# Fitting a nanobody to the aromatic and charged surface of Sigma-24

A site that mixes aromatic rings with arginines poses two problems at once: a binder must cover nonpolar surface while finding partners for the charged and polar groups beside it. The helices and loops of Sigma-24, ECF subfamily, from Candidatus Koribacter versatilis, present such a site. Nothing here is measured experimentally; all structures and binding effects are computational predictions.

Target sequence: MNIRTYVGPAPYATGADFCRIFESNMDRLYLLALLLTGDHAVAESCFVTGLQDARGGNRVFKDWADTWARRTVILNAIRAVRPASHKSDHNVSNAVVAEFATGAPLLRALLEMPTFDRFIYVVCVLEGYSDHQCALLIGSTRKAVTEARMRAIETLGDPAFVQQQLHTLENERQLRPERNLDFPGNPLAATA

Starting nanobody (VHH): DVQLVESGGGLVNPGGSLRLSCAASGRTLSDYVVGWFRQAPGKEREFVVAINSSGNTLDAVSLEGRFTISRDNAKNTVYLQINSLRPEDTAVYYCASDPGRPGFDYYKPEDYEYWGQGTLVTVSS

Predicted structure:
Amino acid sequence: MNIRTYVGPAPYATGADFCRIFESNMDRLYLLALLLTGDHAVAESCFVTGLQDARGGNRVFKDWADTWARRTVILNAIRAVRPASHKSDHNVSNAVVAEFATGAPLLRALLEMPTFDRFIYVVCVLEGYSDHQCALLIGSTRKAVTEARMRAIETLGDPAFVQQQLHTLENERQLRPERNLDFPGNPLAATA
Amino acid sequence: DVQLVESGGGLVNPGGSLRLSCAASGRTLSDYVVGWFRQAPGKEREFVVAINSSGNTLDAVSLEGRFTISRDNAKNTVYLQINSLRPEDTAVYYCASDPGRPGFDYYKPEDYEYWGQGTLVTVSS
């Protein structure tokens, strides 16, 4: 009868908390997915599955729920793209690159980098993961991660400028899902 | 540069209770995530419970609330209270800590930077 799970002292994040987090941070989480995947359809899938994983996964500290939400999006991007240091692929659609052409030239440059270097820059430099944590998540070596991070920084220059372009886009709400996200349990499908 | 020492393990009867301690030196545990893990013979290390720097706690659902973590900042010590002990709780119990940087997964033993040597809890049948 007591299948309703442990009812102990809060605070842990609830499914409703994650719905609110994804809704409130839609622009930021979608942009994260888009920079990693380079494709709107794949980015949308990572966003939706990230919410599903957050709601259906292990319990997390409530005050870590925002960071955890970003982590679920990153993990789904890794699964979809499978970045690897021995591959020299560029998996970004021309349409996505064009969206950044005049308003965010550093983000365009990031998108035009080899896939592995782009992932490492986004995860380590923009999201603040250590080289060790990034290597664990991607299934790579710390050496490969460090080398990719250094290459990306050499190409893009001071990360503060990249961060500034990100903040501008997030505040302007320019890069949203192009389709109605009517997936059940998606906060974007629920009327406010 | 954080050293963790567990204590309080021993032989207990089923249905009993036990309190384990994890004393830290070198750094103040209140700035860290601290977790308890256990490893039964022939099994992998299993997450039990954690406390973060804000004092929030989280336990493994499968343990049915029988395991409670608390912290005494004055003594730089974290405690694990184990209630309603069962023979399947027999394991070496480990204290672990980590600053909790982005990407850290407190369910995963490999994500924790510092570890104690463990204390054995045996529940007789």

Numbering is sequential along each chain rather than by an antibody convention. The nanobody's CDR2 loop lies against target Y12, R59 and F61, while CDR3 reaches target N58, W64, W68 and R71, among others. Each candidate carries one binder mutation and is compared with the current lead, initially the starting design.

## 1. Y to L at position 107

Binder Y107, in CDR3, rests against target N58 and R59 and hydrogen bonds to the R59 backbone. If the binder is given leucine here, it is predicted to bind the target worse. The candidate has no reliable modelled pose. Leucine keeps nonpolar bulk but lacks the ring and hydroxyl, either of which may matter.

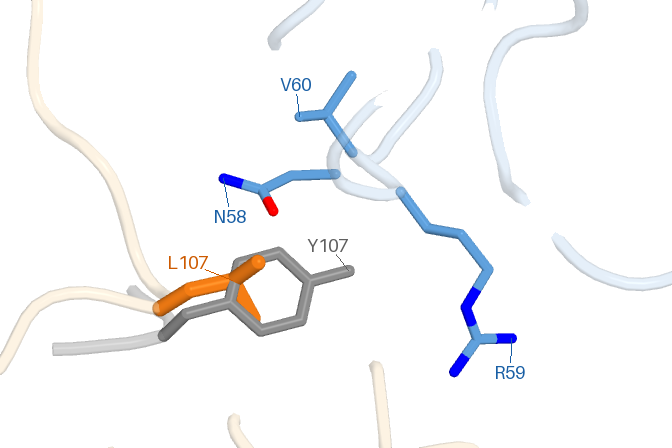
Y to L at position 107 near target N58, R59 and V60, with the old side chain gray, the new one orange and target residues blue. Throughout, dashed lines are the polar contacts of just the one model drawn; the text goes by what most predictions agree on, which may be fewer bonds.

## 2. Y to N at position 107

Asparagine offers a polar amide where tyrosine meets target N58 and R59. The mutation compromises predicted affinity, and the binder's placement is uncertain. Asparagine can form hydrogen bonds, but is probably too short to reproduce tyrosine's contacts.

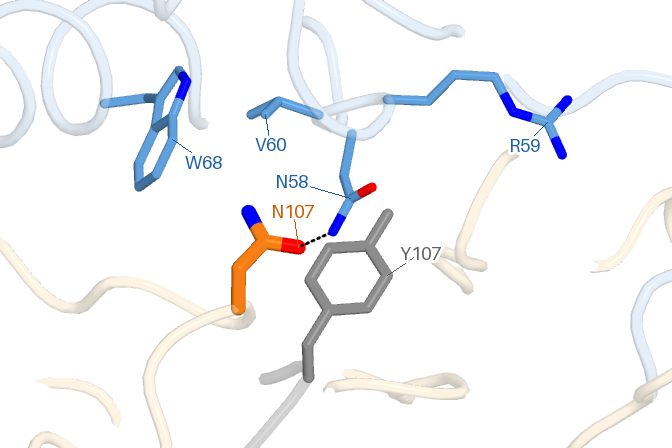
Y to N at position 107, with target N58, R59, V60 and W68.

## 3. L to I at position 58

Binder L58, in CDR2, nestles against target Y12, R59 and F61. Predicted target engagement improves with isoleucine, and this candidate becomes the current lead.

I58 keeps those contacts and adds target V60. Elsewhere, binder N52 gains contact with target W64, while binder D59 loses a backbone hydrogen bond to target R59. Moving the branch closer to the backbone apparently fits the same nonpolar volume more snugly against this loop.

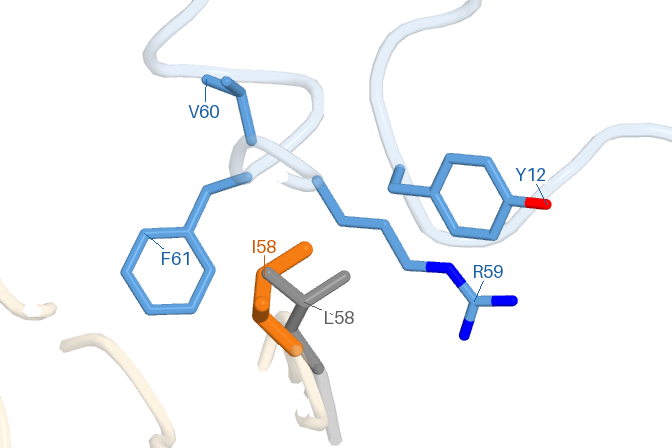
L to I at position 58, with target Y12, R59, V60 and F61.

## 4. N to L at position 52

Binder N52, in CDR2, touches target F61 and W64 and hydrogen bonds to target D63. Consider leucine, similar in size but nonpolar. Relative to the current lead, computed affinity is sharply lowered, and no dependable pose emerges. Leucine might suit the rings, but it would leave the D63 carboxylate without this partner, a likely cost.

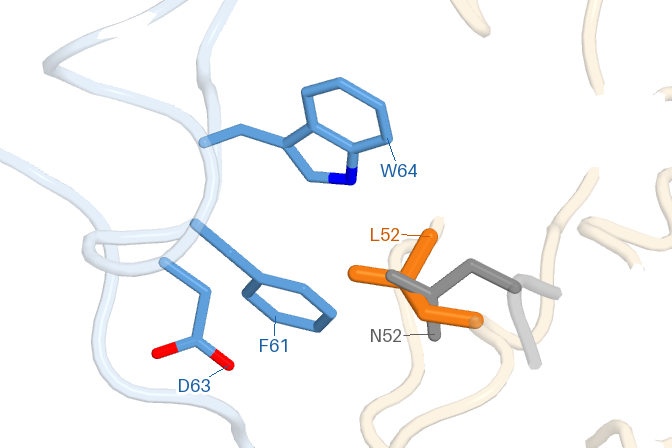
N to L at position 52, with target F61, D63 and W64.

## 5. I to Y at position 58

Binder I58 sits against target Y12, R59, V60 and F61. The prediction for tyrosine is greatly reduced binding, with no trustworthy arrangement of the complex. A space that accepts leucine and favors isoleucine is probably too confined for a long, rigid ring.

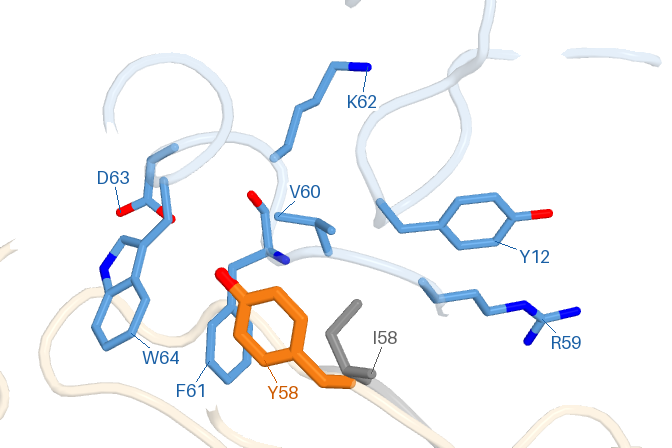
I to Y at position 58, laid onto the earlier design's pose, with target Y12 and R59 through W64.

## 6. Y to W at position 107

Tryptophan puts a larger aromatic group where binder Y107 meets target N58 and R59. On this prediction, it would make binding much weaker, and the pose is unresolved. Aromatic character alone seems insufficient: the indole is broader and holds its hydrogen bond donor in a different place.

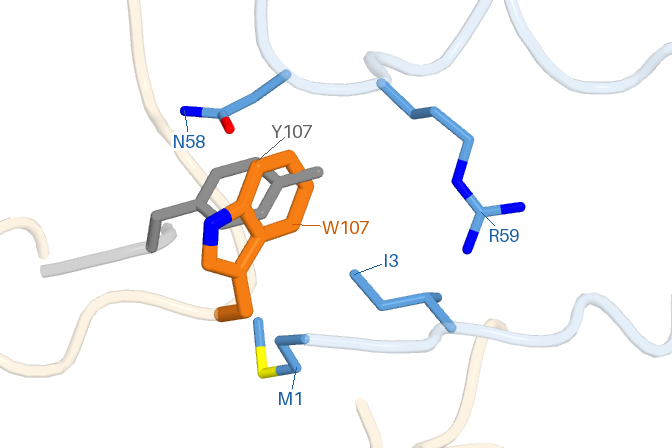
Y to W at position 107, with target M1, I3, N58 and R59.

## 7. A to E at position 50

Binder A50, in CDR2, only grazes target F61. Given glutamate here, the binder will likely bind far worse, and it cannot be placed with confidence. A light contact need not mean spare room, and a carboxylate confined beside a phenyl ring would probably shed water without compensation.

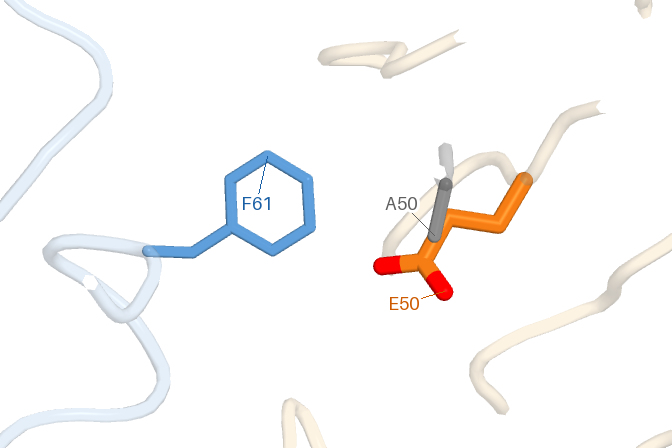
A to E at position 50, with target F61.

## 8. G to R at position 100

Binder G100, in CDR3, makes only glancing contact with target W64. The arginine mutation severely compromises predicted affinity and leaves the binding mode undefined. Although arginine can stack on tryptophan, it may crowd this spot or prevent a loop conformation that glycine permits.

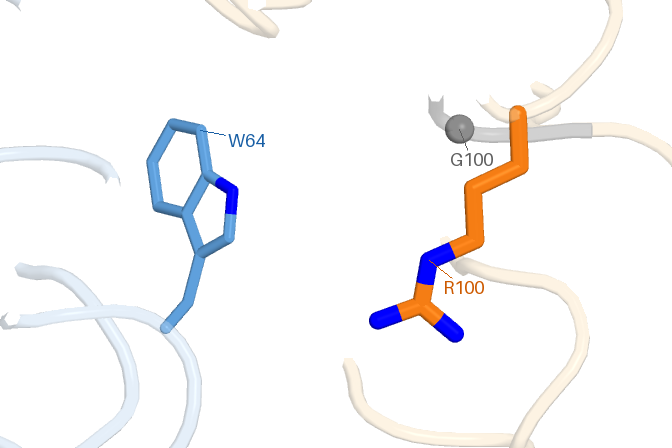
G to R at position 100, with target W64.

## 9. D to Q at position 59

Binder D59, in CDR2, forms a salt bridge with target R59. With glutamine, modelled engagement is greatly reduced, and no reliable pose results. The neutral amide cannot make a salt bridge, which plausibly matters in this lead, although its extra length could also contribute.

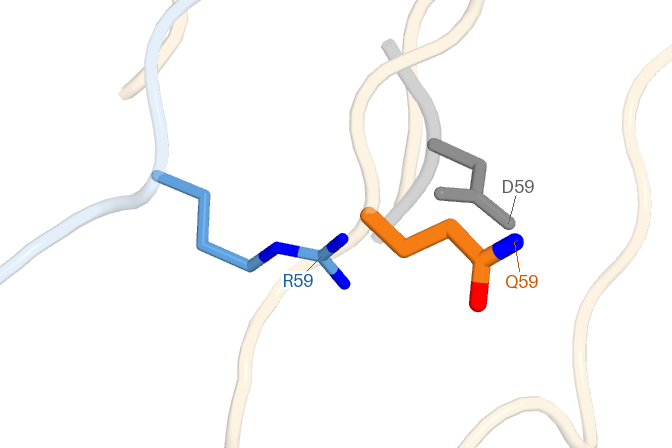
D to Q at binder position 59, with target R59.

## 10. R to K at position 101

Binder R101, in CDR3, brushes target S130 and Q133. Consider lysine, which preserves the positive charge. Predicted affinity falls far below that of the current lead, and the placement is uncertain. Such faint target contacts do not explain so large an effect.

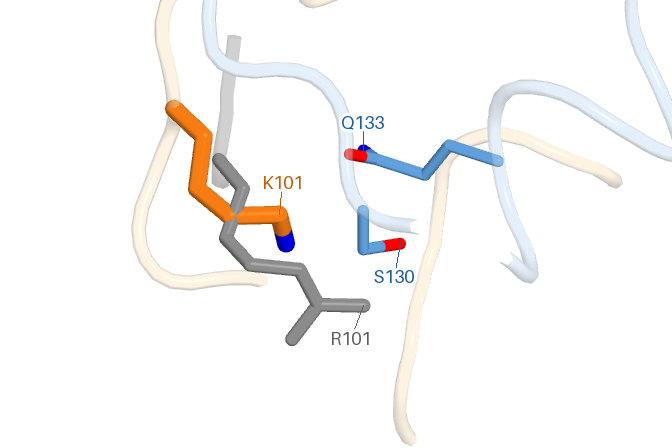
R to K at position 101, with target S130 and Q133.

## 11. Y to I at position 107

Isoleucine brings a branched aliphatic side chain to tyrosine's place beside target N58 and R59. The computed result is a steep reduction in binding, without a dependable pose. Like leucine, it presumably lacks the reach and polar tip that suit this loop.

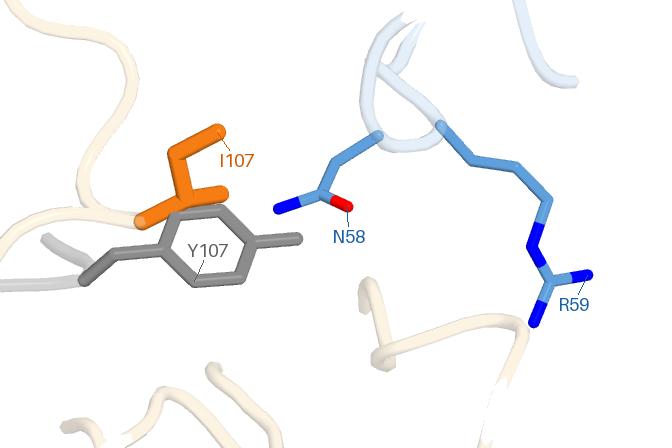
Y to I at position 107, with target N58 and R59.

## 12. Y to F at position 107

Phenylalanine retains the ring that lies against target N58 and R59 and removes only the hydroxyl. On this prediction, binding would be much weaker, and the complex has no well-defined pose. The comparison isolates the hydroxyl, suggesting that it matters in this lead, perhaps through the hydrogen bond to the target R59 backbone.

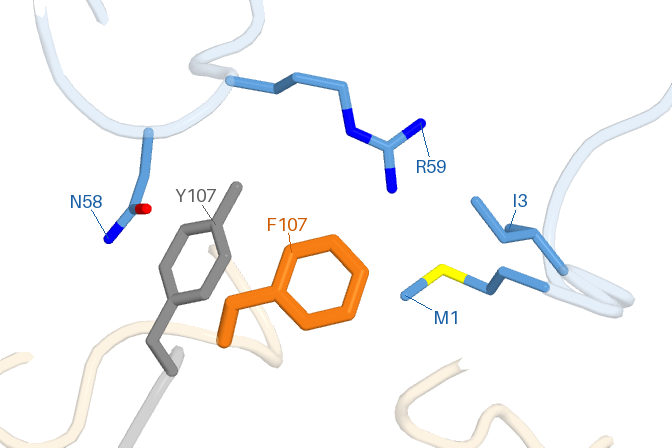
Y to F at position 107, with target M1, I3, N58 and R59.

## 13. Y to D at position 32

Binder Y32, in CDR1, has no persistent contact with the target. If the binder is given aspartate here, it is expected to bind better, and this candidate becomes the current lead. D32 makes no lasting target contact either, so direct contacts do not explain the gain. An indirect effect on loop shape or overall charge is possible.

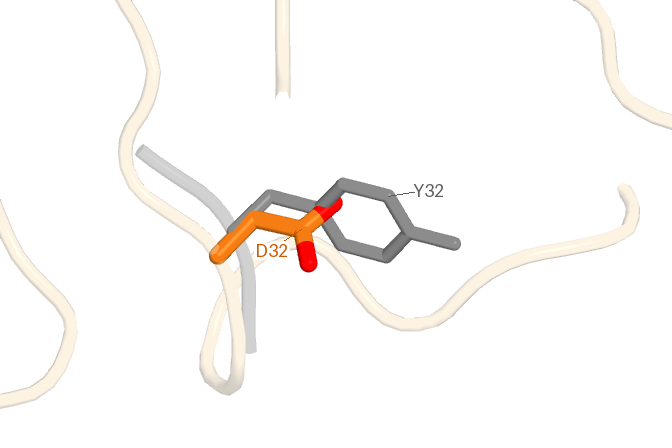
Y to D at position 32, with no target residue close enough to be drawn.

## 14. G to A at position 103

Binder G103, in CDR3, hydrogen bonds through its backbone to target R71 and Q133. The alanine mutation badly compromises predicted affinity, leaving no credible pose. Alanine has the same backbone groups, so the likely difficulty is that its methyl obstructs the close approach or disfavors the necessary bend.

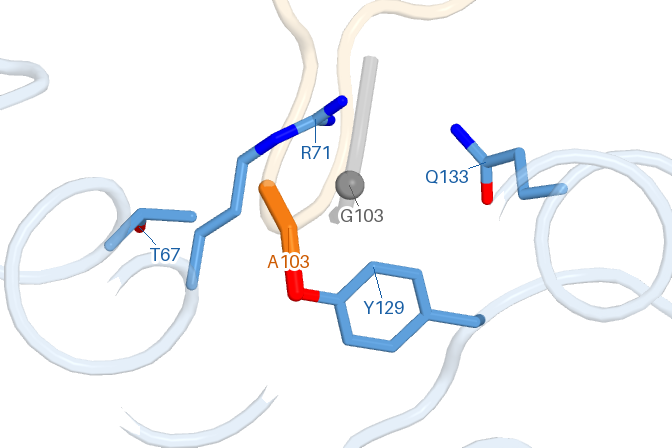
G to A at position 103, with target T67, R71, Y129 and Q133.

## 15. Y to S at position 107

Serine keeps a hydroxyl but removes the ring that meets target N58 and R59. Predicted engagement is greatly reduced, and the pose remains unsettled. Together with the other replacements here, this suggests that the site needs both features, with the ring providing contact and holding the hydroxyl at the proper distance.

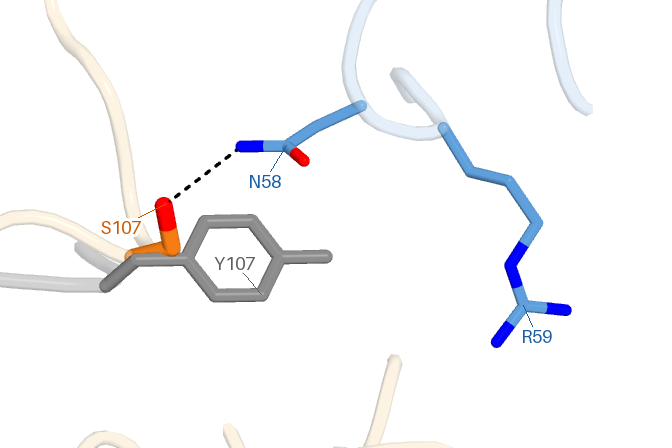
Y to S at position 107, with target N58 and R59.

## 16. Y to L at position 106

Binder Y106, in CDR3, lies against target F61, W64 and W68 and hydrogen bonds to the backbone of target R59 and F61. Consider leucine in its place. Modelled affinity is raised, and this candidate becomes the current lead.

L106 retains only the F61 contact. Binder D59 regains its backbone hydrogen bond to target R59. Meanwhile, binder V61 loses contact with target R59, binder D105 no longer rests against target R71, and binder D111 loses a hydrogen bond to target Q133. These mostly lost contacts do not account for the gain, though a smaller side chain might ease crowding among the target's rings.

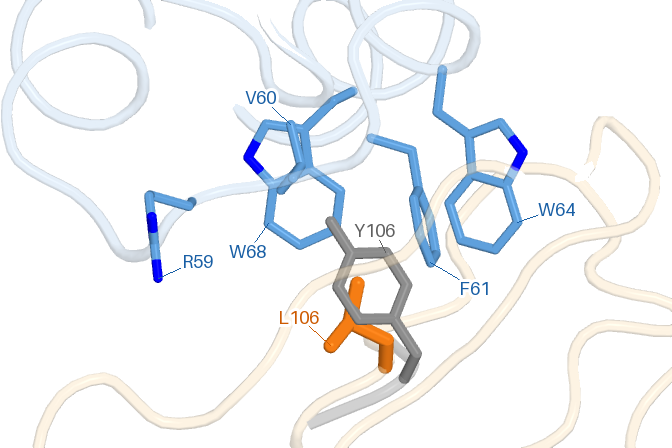
Y to L at position 106, with target R59, V60, F61, W64 and W68.

## 17. F to I at position 104

Binder F104, in CDR3, rests against target W64. The prediction for isoleucine is enhanced binding, and the mutation is carried forward.

I104 still contacts W64. Binder L106 now reaches that ring too, binder P102 gains contact with target G128, and binder D105 hydrogen bonds to target N58. Binder D59 loses its salt bridge and backbone hydrogen bond to target R59, and binder Y107 loses its hydrogen bond to that residue's backbone. The compact side chain may let CDR3 settle around W64 in a way that outweighs these losses, so bonds that seem important in one lead can prove dispensable in another.

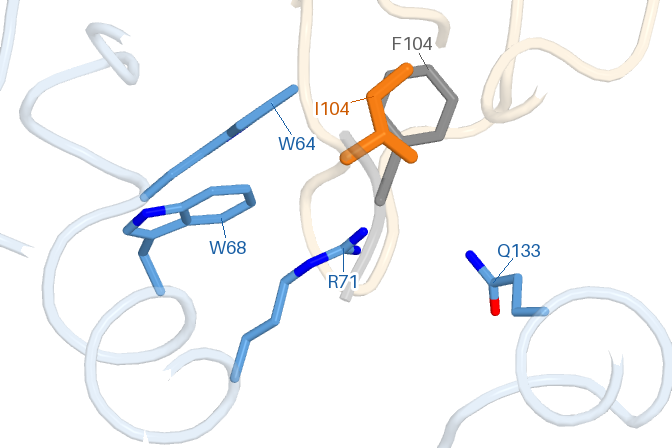
F to I at position 104, with target W64, W68, R71 and Q133.

## The resulting design

The best design combines Y to D at position 32, L to I at position 58, F to I at position 104 and Y to L at position 106. It is predicted to bind far better than the starting nanobody, and its interface is modelled with confidence.

Final sequence: DVQLVESGGGLVNPGGSLRLSCAASGRTLSDDVVGWFRQAPGKEREFVVAINSSGNTIDAVSLEGRFTISRDNAKNTVYLQINSLRPEDTAVYYCASDPGRPGIDLYKPEDYEYWGQGTLVTVSS

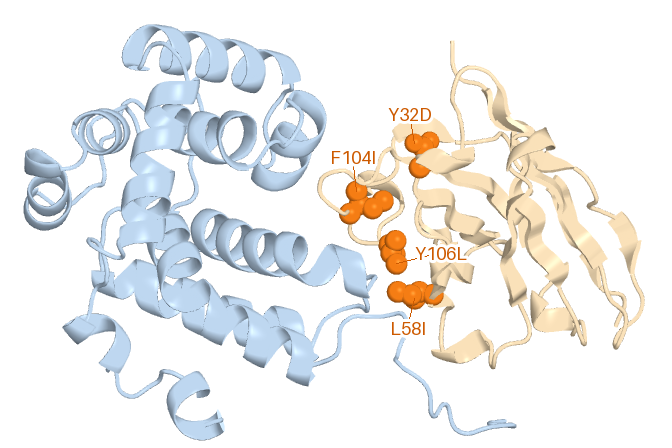
The final complex, with the target pale blue, the binder pale orange and side chains that differ from the start as orange spheres.

## What this target wants from a binder

The predictions favor compact aliphatic side chains against the target's aromatic residues. Binder I58 fits against target Y12, R59, V60 and F61, while binder V33, I104 and L106 gather around target W64. Binder P102 covers target T67, G128 and Y129.

Polar groups surround this core. Binder N52 and S54 hydrogen bond to target D63, binder D105 hydrogen bonds to target N58, and target R71 pairs with binder D111 and the G103 backbone. Beside target N58, tyrosine at binder position 107 is preferred to every alternative tried. Away from the contact surface, aspartate is favored over tyrosine at binder position 32.

The predictions argue against a large ring at binder position 58, a nonpolar replacement at 52, bulky charged residues at 50 or 100, and even a methyl group at 103. They also favor keeping binder D59 and R101, although neither has a clear target contact in the final model.